Design review of a nanobody against an anti-sigma factor antagonist

A largely helical surface on the anti-sigma factor antagonist from Peptostreptococcus poses a mixed chemical problem. Nonpolar side chains lie beside hydroxyl groups and positive charges, and a binder that covers them must make up for the water it strips from the polar ones. All structures and binding outcomes here are computed, not measured.

Target sequence: MSFGINSAYENDQQVWNVGLSGELDLSCSEELRMELNNNIESNLSDINIDMSKLKYIDSTGVGVIVGIMKNLRSKGKDIKILNARDNVKKIFNITGLDQIIKMEG

Starting nanobody, the first parent: EVQLVESGGGLVQPGRSLTLSCAASGFPVVLDGMGWYRQAPGKQRELVAAIALLDTKYADSVKGRFTISRDNAKNSIYLQMNSLRPEDTALYYCAKGDDVSTVEFPESDVDYWGQGTQVTVSS

Computed backbone of the complex, before any changes:
């Protein structure tokens, strides 16, 4: 299992673009949490998370996303999930989180 | 403002069933770790059951008899208590934490408590 994350801040739109790849589970959830929290600390802005290359996510990965969303919303910003594959999208659907977290694509 | 309101406690005979409800307001229950604690007279408060996003956890003493569940539409959690025993007698508290990703729900992680509902199992 390999997990990849990359972040880029878009000055023109004042947004973080974060790409996820591979499998997001317990073994890499802390890496994701730290990266996103570091992004927030360096530039408080909305975060777009592109999941087009993410093959798998479990409850620990979803929990990190929820925690980051709560942090952003407390500061007037938000998170958006882009291009989740059907299997990943289904996890958000069966938990009901797709009614709370903005999801596109 | 976060509020947790328990209901469903009462006096029941051993072997009977009871359903506790916890109605939450001020936050969606699907976003936080939640659970039920209980405190019997003269004992420390103990975790009975916890519910996270997709997982549940139970105290050994209640496994197979109690079931925790969540209803997002009613913004509530429940504790179904079957085969009740006198040692289940306690004040039962709904508890909320901040981490929906884990069923590990120690008392130090509890942000908010309900006022409690009394369950008494007695012949």

Numbering runs sequentially along each chain, without an antibody scheme. At the start, binder P28, V30 and L31 in CDR1 cover target V66, M69, L97 and I100, while binder L53 and L54 in CDR2 lie against target S59 and T95. Binder D32 and D98 form salt bridges with target K70. Each candidate is compared with its parent, the best design so far, and every replacement is in the binder.

With P106→R in CDR3, the binder is predicted to hold the target more tightly. Neither residue makes a lasting target contact, but binder V100 now rests against target G63. Removing proline may let the loop settle differently, an indirect effect at most. This candidate becomes the parent.

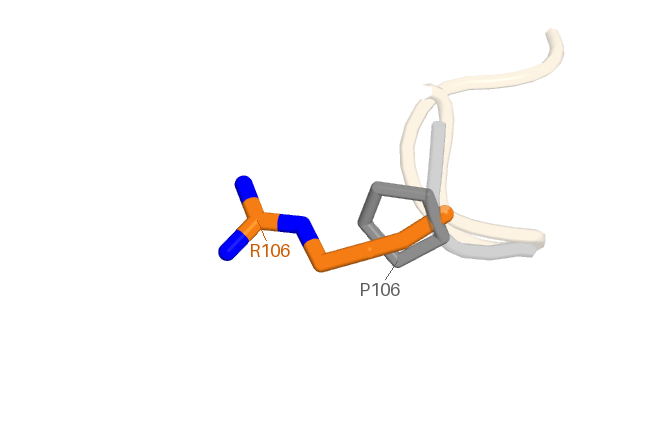
P106→R, with no target residue near enough to draw; close-ups show the old side chain in gray, the new in orange and target residues in blue. Throughout, dashed lines are the polar contacts of just the one model drawn; the text goes by what most predictions agree on, which may be fewer bonds.

Relative to the parent, D55→N in CDR2 is expected to bind better. Aspartate grazes target S59, and asparagine only grazes S59 and T60. Elsewhere, binder L54 gains a backbone hydrogen bond to target S59 and contact with target I91, and binder S101 reaches target V64. Removing the charge may help the loop seat itself. N55 is carried forward with R106.

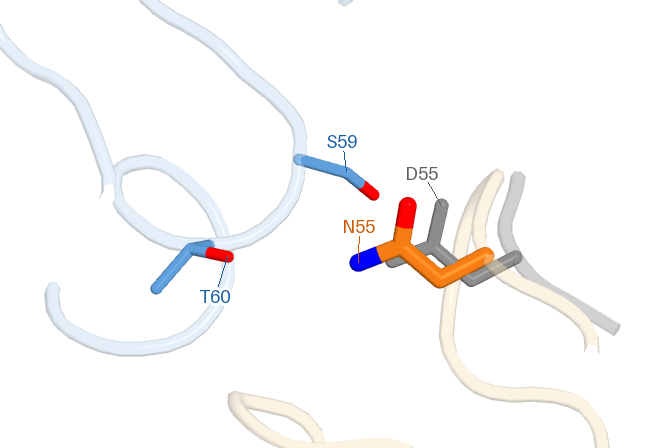
D55→N beside target S59 and T60.

Carrying V30→F in CDR1, the binder is predicted to bind far worse than the parent. Valine touches target T95 and L97, whereas phenylalanine touches L97 and I100. Despite some new contacts, binder framework residue N72 loses its hydrogen bond to the target T95 backbone, and binder L53 leaves target L97. The ring probably displaces its neighbours.

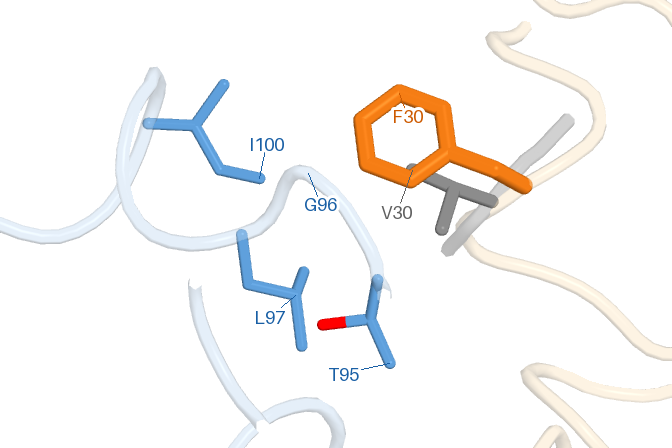
V30→F among target T95, G96, L97 and I100.

D32→Y in CDR1 is worth a look, because it severely impairs modelled binding. A salt bridge to target K70 gives way to packing against that lysine. Binder D98 and L54 also lose their backbone hydrogen bonds to the target, so the cost in this parent may extend beyond the missing charge pair.

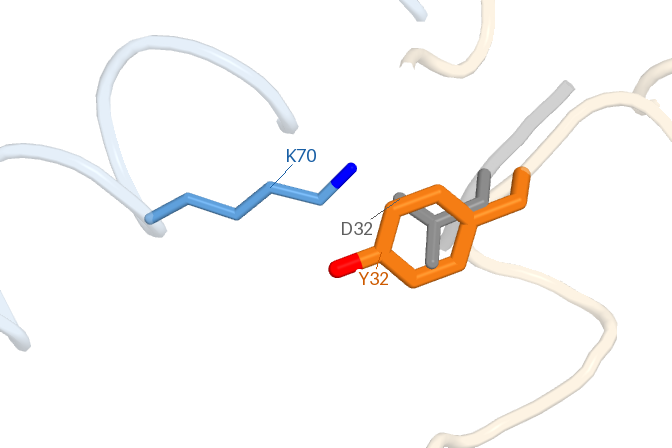
D32→Y beside target K70.

The S101→W candidate alters the parent's CDR3, and is predicted to be much the weaker binder. Serine hydrogen-bonds to target R33 and fits against target G63 and V64. Tryptophan still touches the first two, but gives up the hydrogen bond and the V64 contact, suggesting too much bulk so near the helix.

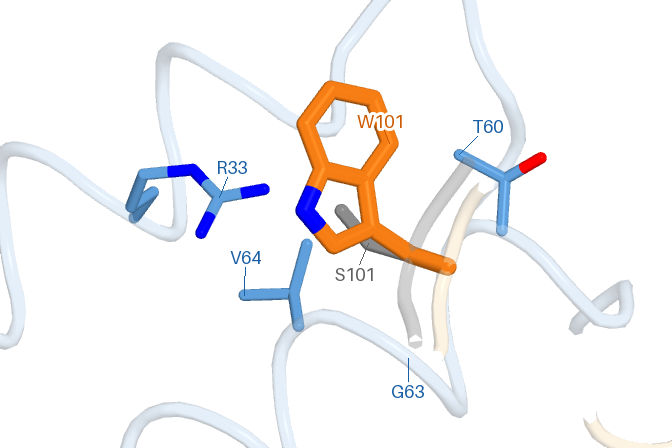
S101→W with target R33, T60, G63 and V64.

With L31→I in CDR1, the binder appears in the model to bind just as tightly. Isoleucine keeps target V66, I100 and the backbone hydrogen bond to K70, while trading packing against M69 for K70. Binder L54 loses its bond to target S59 and binder D98 gains a salt bridge, changes that may offset each other. The parent keeps leucine.

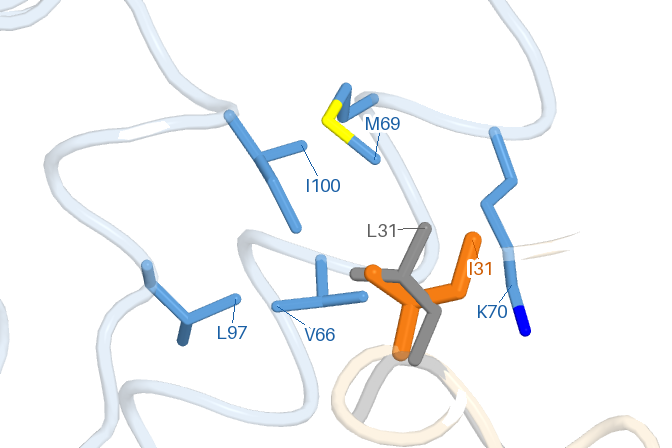
L31→I among target V66, M69, K70, L97 and I100.

Relative to the parent, L53→Q in CDR2 is expected to bind far worse. Leucine nestles among target S59, V62, T95 and L97. The glutamine candidate cannot be placed reliably on the target, leaving no new contacts to compare. A polar amide plausibly suits this largely nonpolar patch poorly.

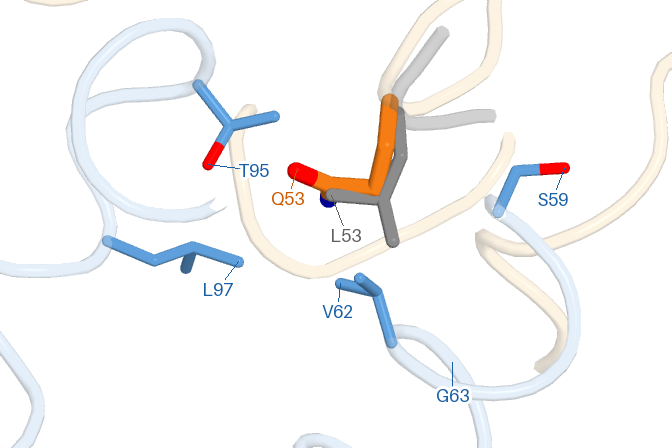
L53→Q with target S59, V62, T95 and L97.

Carrying S101→Q, the binder is computed to bind worse than the parent. Glutamine preserves serine's hydrogen bond to target R33 and its packing, but binder V100 leaves target G63 and binder L54 loses its bond to target S59. Accommodating the longer side chain may shift the loops.

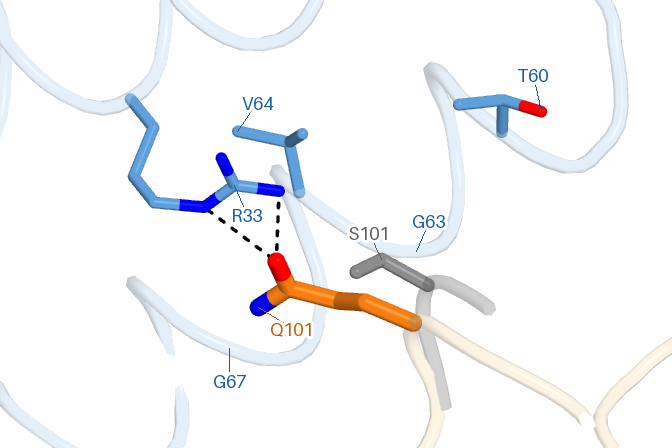
S101→Q near target R33, G63 and V64.

D32→Q merits attention because it weakens predicted binding. The salt bridge to target K70 becomes a neutral hydrogen bond, and a new salt bridge from binder D98 does not make up the difference. The loss is smaller than with tyrosine, perhaps because a polar link survives.

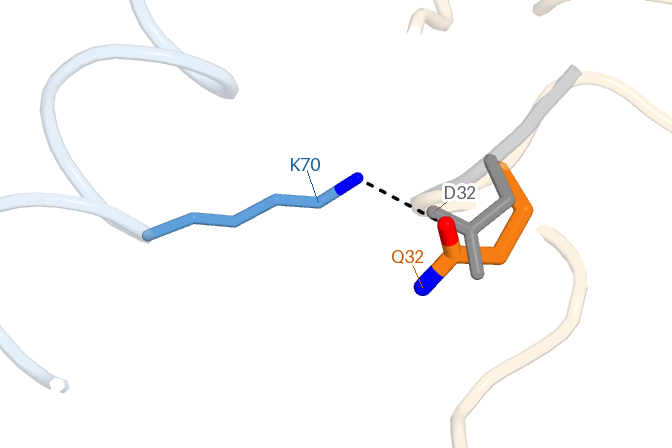
D32→Q beside target K70.

The V100→L candidate lengthens a CDR3 side chain of the parent, and is the weaker binder by prediction. Both residues lie against target G63 and V66, so the contacts do not explain the result. Valine may simply fit this stretch of helix more closely.

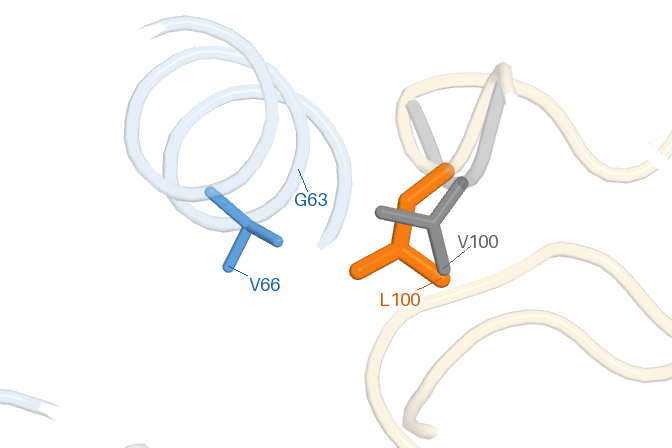
V100→L against target G63 and V66.

With L54→M in CDR2, the binder is modelled as binding less tightly. Methionine retains contact with target I91 and T95 but loses the backbone hydrogen bond to S59, which binder N55 now engages. Binder L53 also comes away from target T95 and L97, suggesting that leucine's branched shape helps position its neighbour.

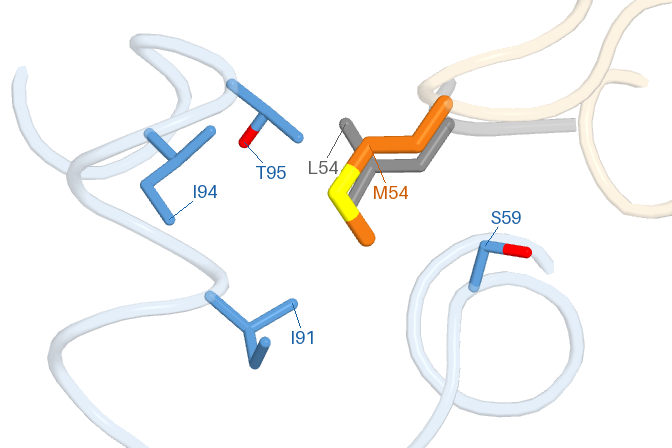
L54→M among target S59, I91, I94 and T95.

Relative to the parent, the CDR1 combination P28→K, D32→Y and G33→R is predicted to bind better. Binder K28 settles against target I100, which proline only brushed. Binder Y32 lies against target K70, whose salt bridge now comes from binder D98, and the binder's new R33 has no persistent target contact. Binder V30 loses target T95, and binder L53 loses target L97.

Tyrosine alone was strongly unfavourable in the same parent, so its companions change the result, possibly by reshaping the loop. Their separate contributions are unknown. All three replacements pass into the new parent.

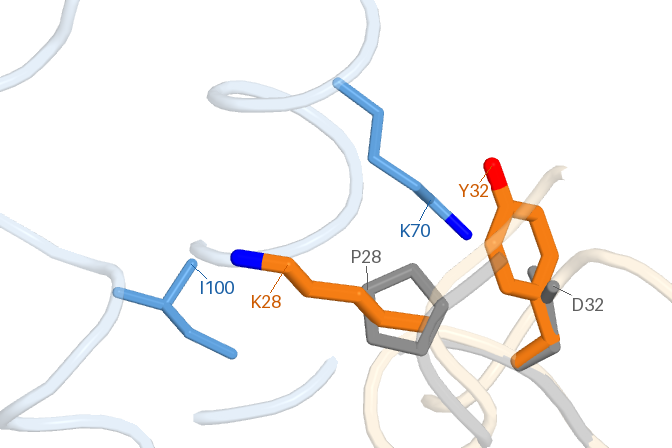
D32→Y and P28→K with target K70 and I100.

Carrying V30→L, L54→S and D98→E, one in each CDR, the binder is expected to bind worse than this parent. Binder L30 adds target T95 and G96 to its L97 contact, and binder E98 keeps both links to target K70. Binder S54 merely skims target S59, and neither it nor binder L53 now packs against target T95. The CDR2 loss is a plausible cause, but no candidate isolates it.

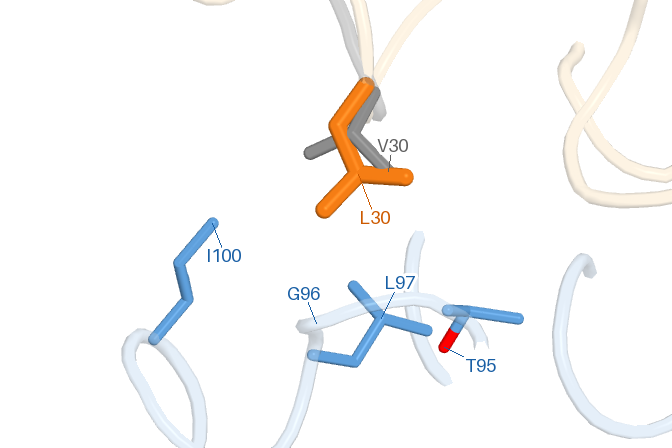
V30→L among target T95, G96, L97 and I100.

S101→K deserves a look, because it sharply reduces computed binding. Serine's hydrogen bond to target R33 is replaced by a positive charge close to that arginine, and binder D98 loses both links to target K70. Repulsion, together with added length, probably unsettles CDR3.

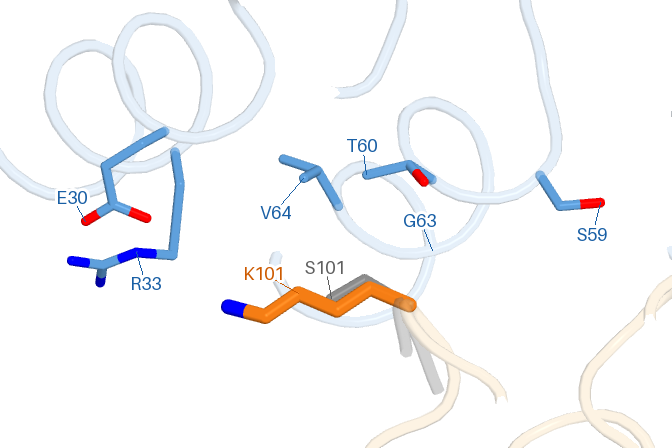
S101→K near target E30, R33, G63 and V64.

The V100→Y candidate, built from the same parent, is predicted to be by far the weaker binder. Tyrosine meets target G63 and V66 as valine does, but binder D98 loses both links to target K70 and binder L54 loses its bond to target S59. The ring may prop the surfaces apart, consistent with the smaller penalty for leucine.

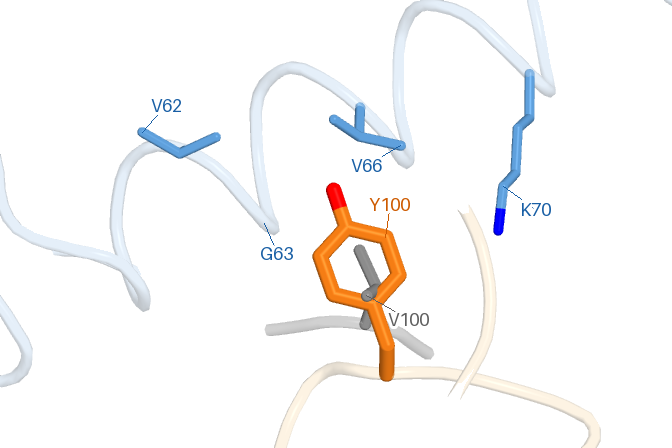
V100→Y with target V62, G63, V66 and K70.

With L53→Q, now in the parent with the altered CDR1, the binder is predicted to bind far less tightly. Glutamine touches target S59 and V62 and hydrogen-bonds to the S59 backbone, but lacks leucine's contact with target T95. Binder L54 loses its own bond to target S59, and binder V100 leaves target G63. New polar contacts seem a poor exchange for leucine's fit.

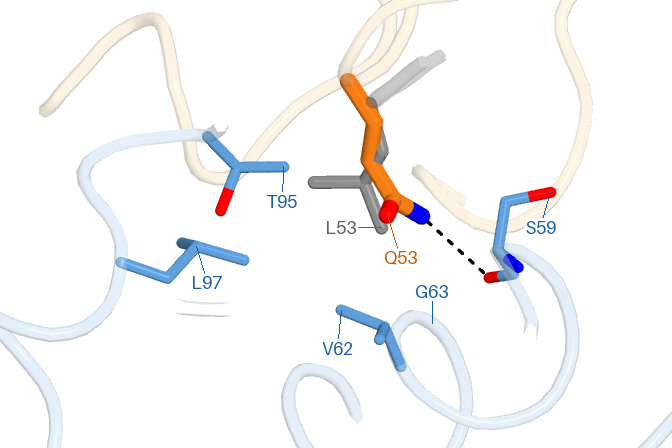
L53→Q among target S59, V62, G63, T95 and L97.

The best design carries P28→K, D32→Y, G33→R, D55→N and P106→R. It is predicted to bind far better than the starting nanobody, and its interface is modelled with confidence.

Final sequence: EVQLVESGGGLVQPGRSLTLSCAASGFKVVLYRMGWYRQAPGKQRELVAAIALLNTKYADSVKGRFTISRDNAKNSIYLQMNSLRPEDTALYYCAKGDDVSTVEFRESDVDYWGQGTQVTVSS

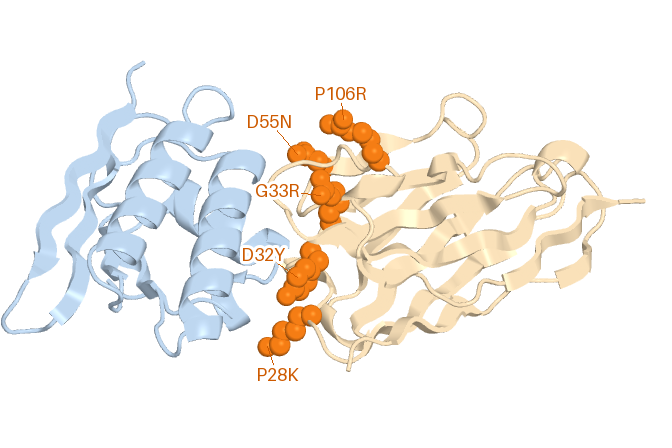
The final complex, with the target in pale blue, the binder in pale orange and side chains that differ from the start as orange spheres.

The predictions favor moderately sized aliphatic side chains on this target's nonpolar surface. Binder V30 covers target L97, binder L31 covers target V66, M69 and I100, binder L53 and L54 meet at target T95, and binder V100 lies on target G63 and V66. Isoleucine serves equally at binder position 31. Aromatic rings at 30 or 100 and glutamine at 53 carry large predicted costs, while leucine at 100 and methionine at 54 cost less but still lose.

Around that core, the favored polar links are binder S101 to target R33, binder D98 to target K70, binder N72 to the target T95 backbone, and the binder L31 and L54 backbones to target K70 and S59 respectively. Binder position 101 does best with small, neutral serine, and bulk or positive charge there is best avoided. At binder position 32, aspartate beats both single replacements, and tyrosine is supported only together with binder K28 and R33. The predictions also favor binder N55 and R106, which have little or no target contact and may help by positioning the loops that do.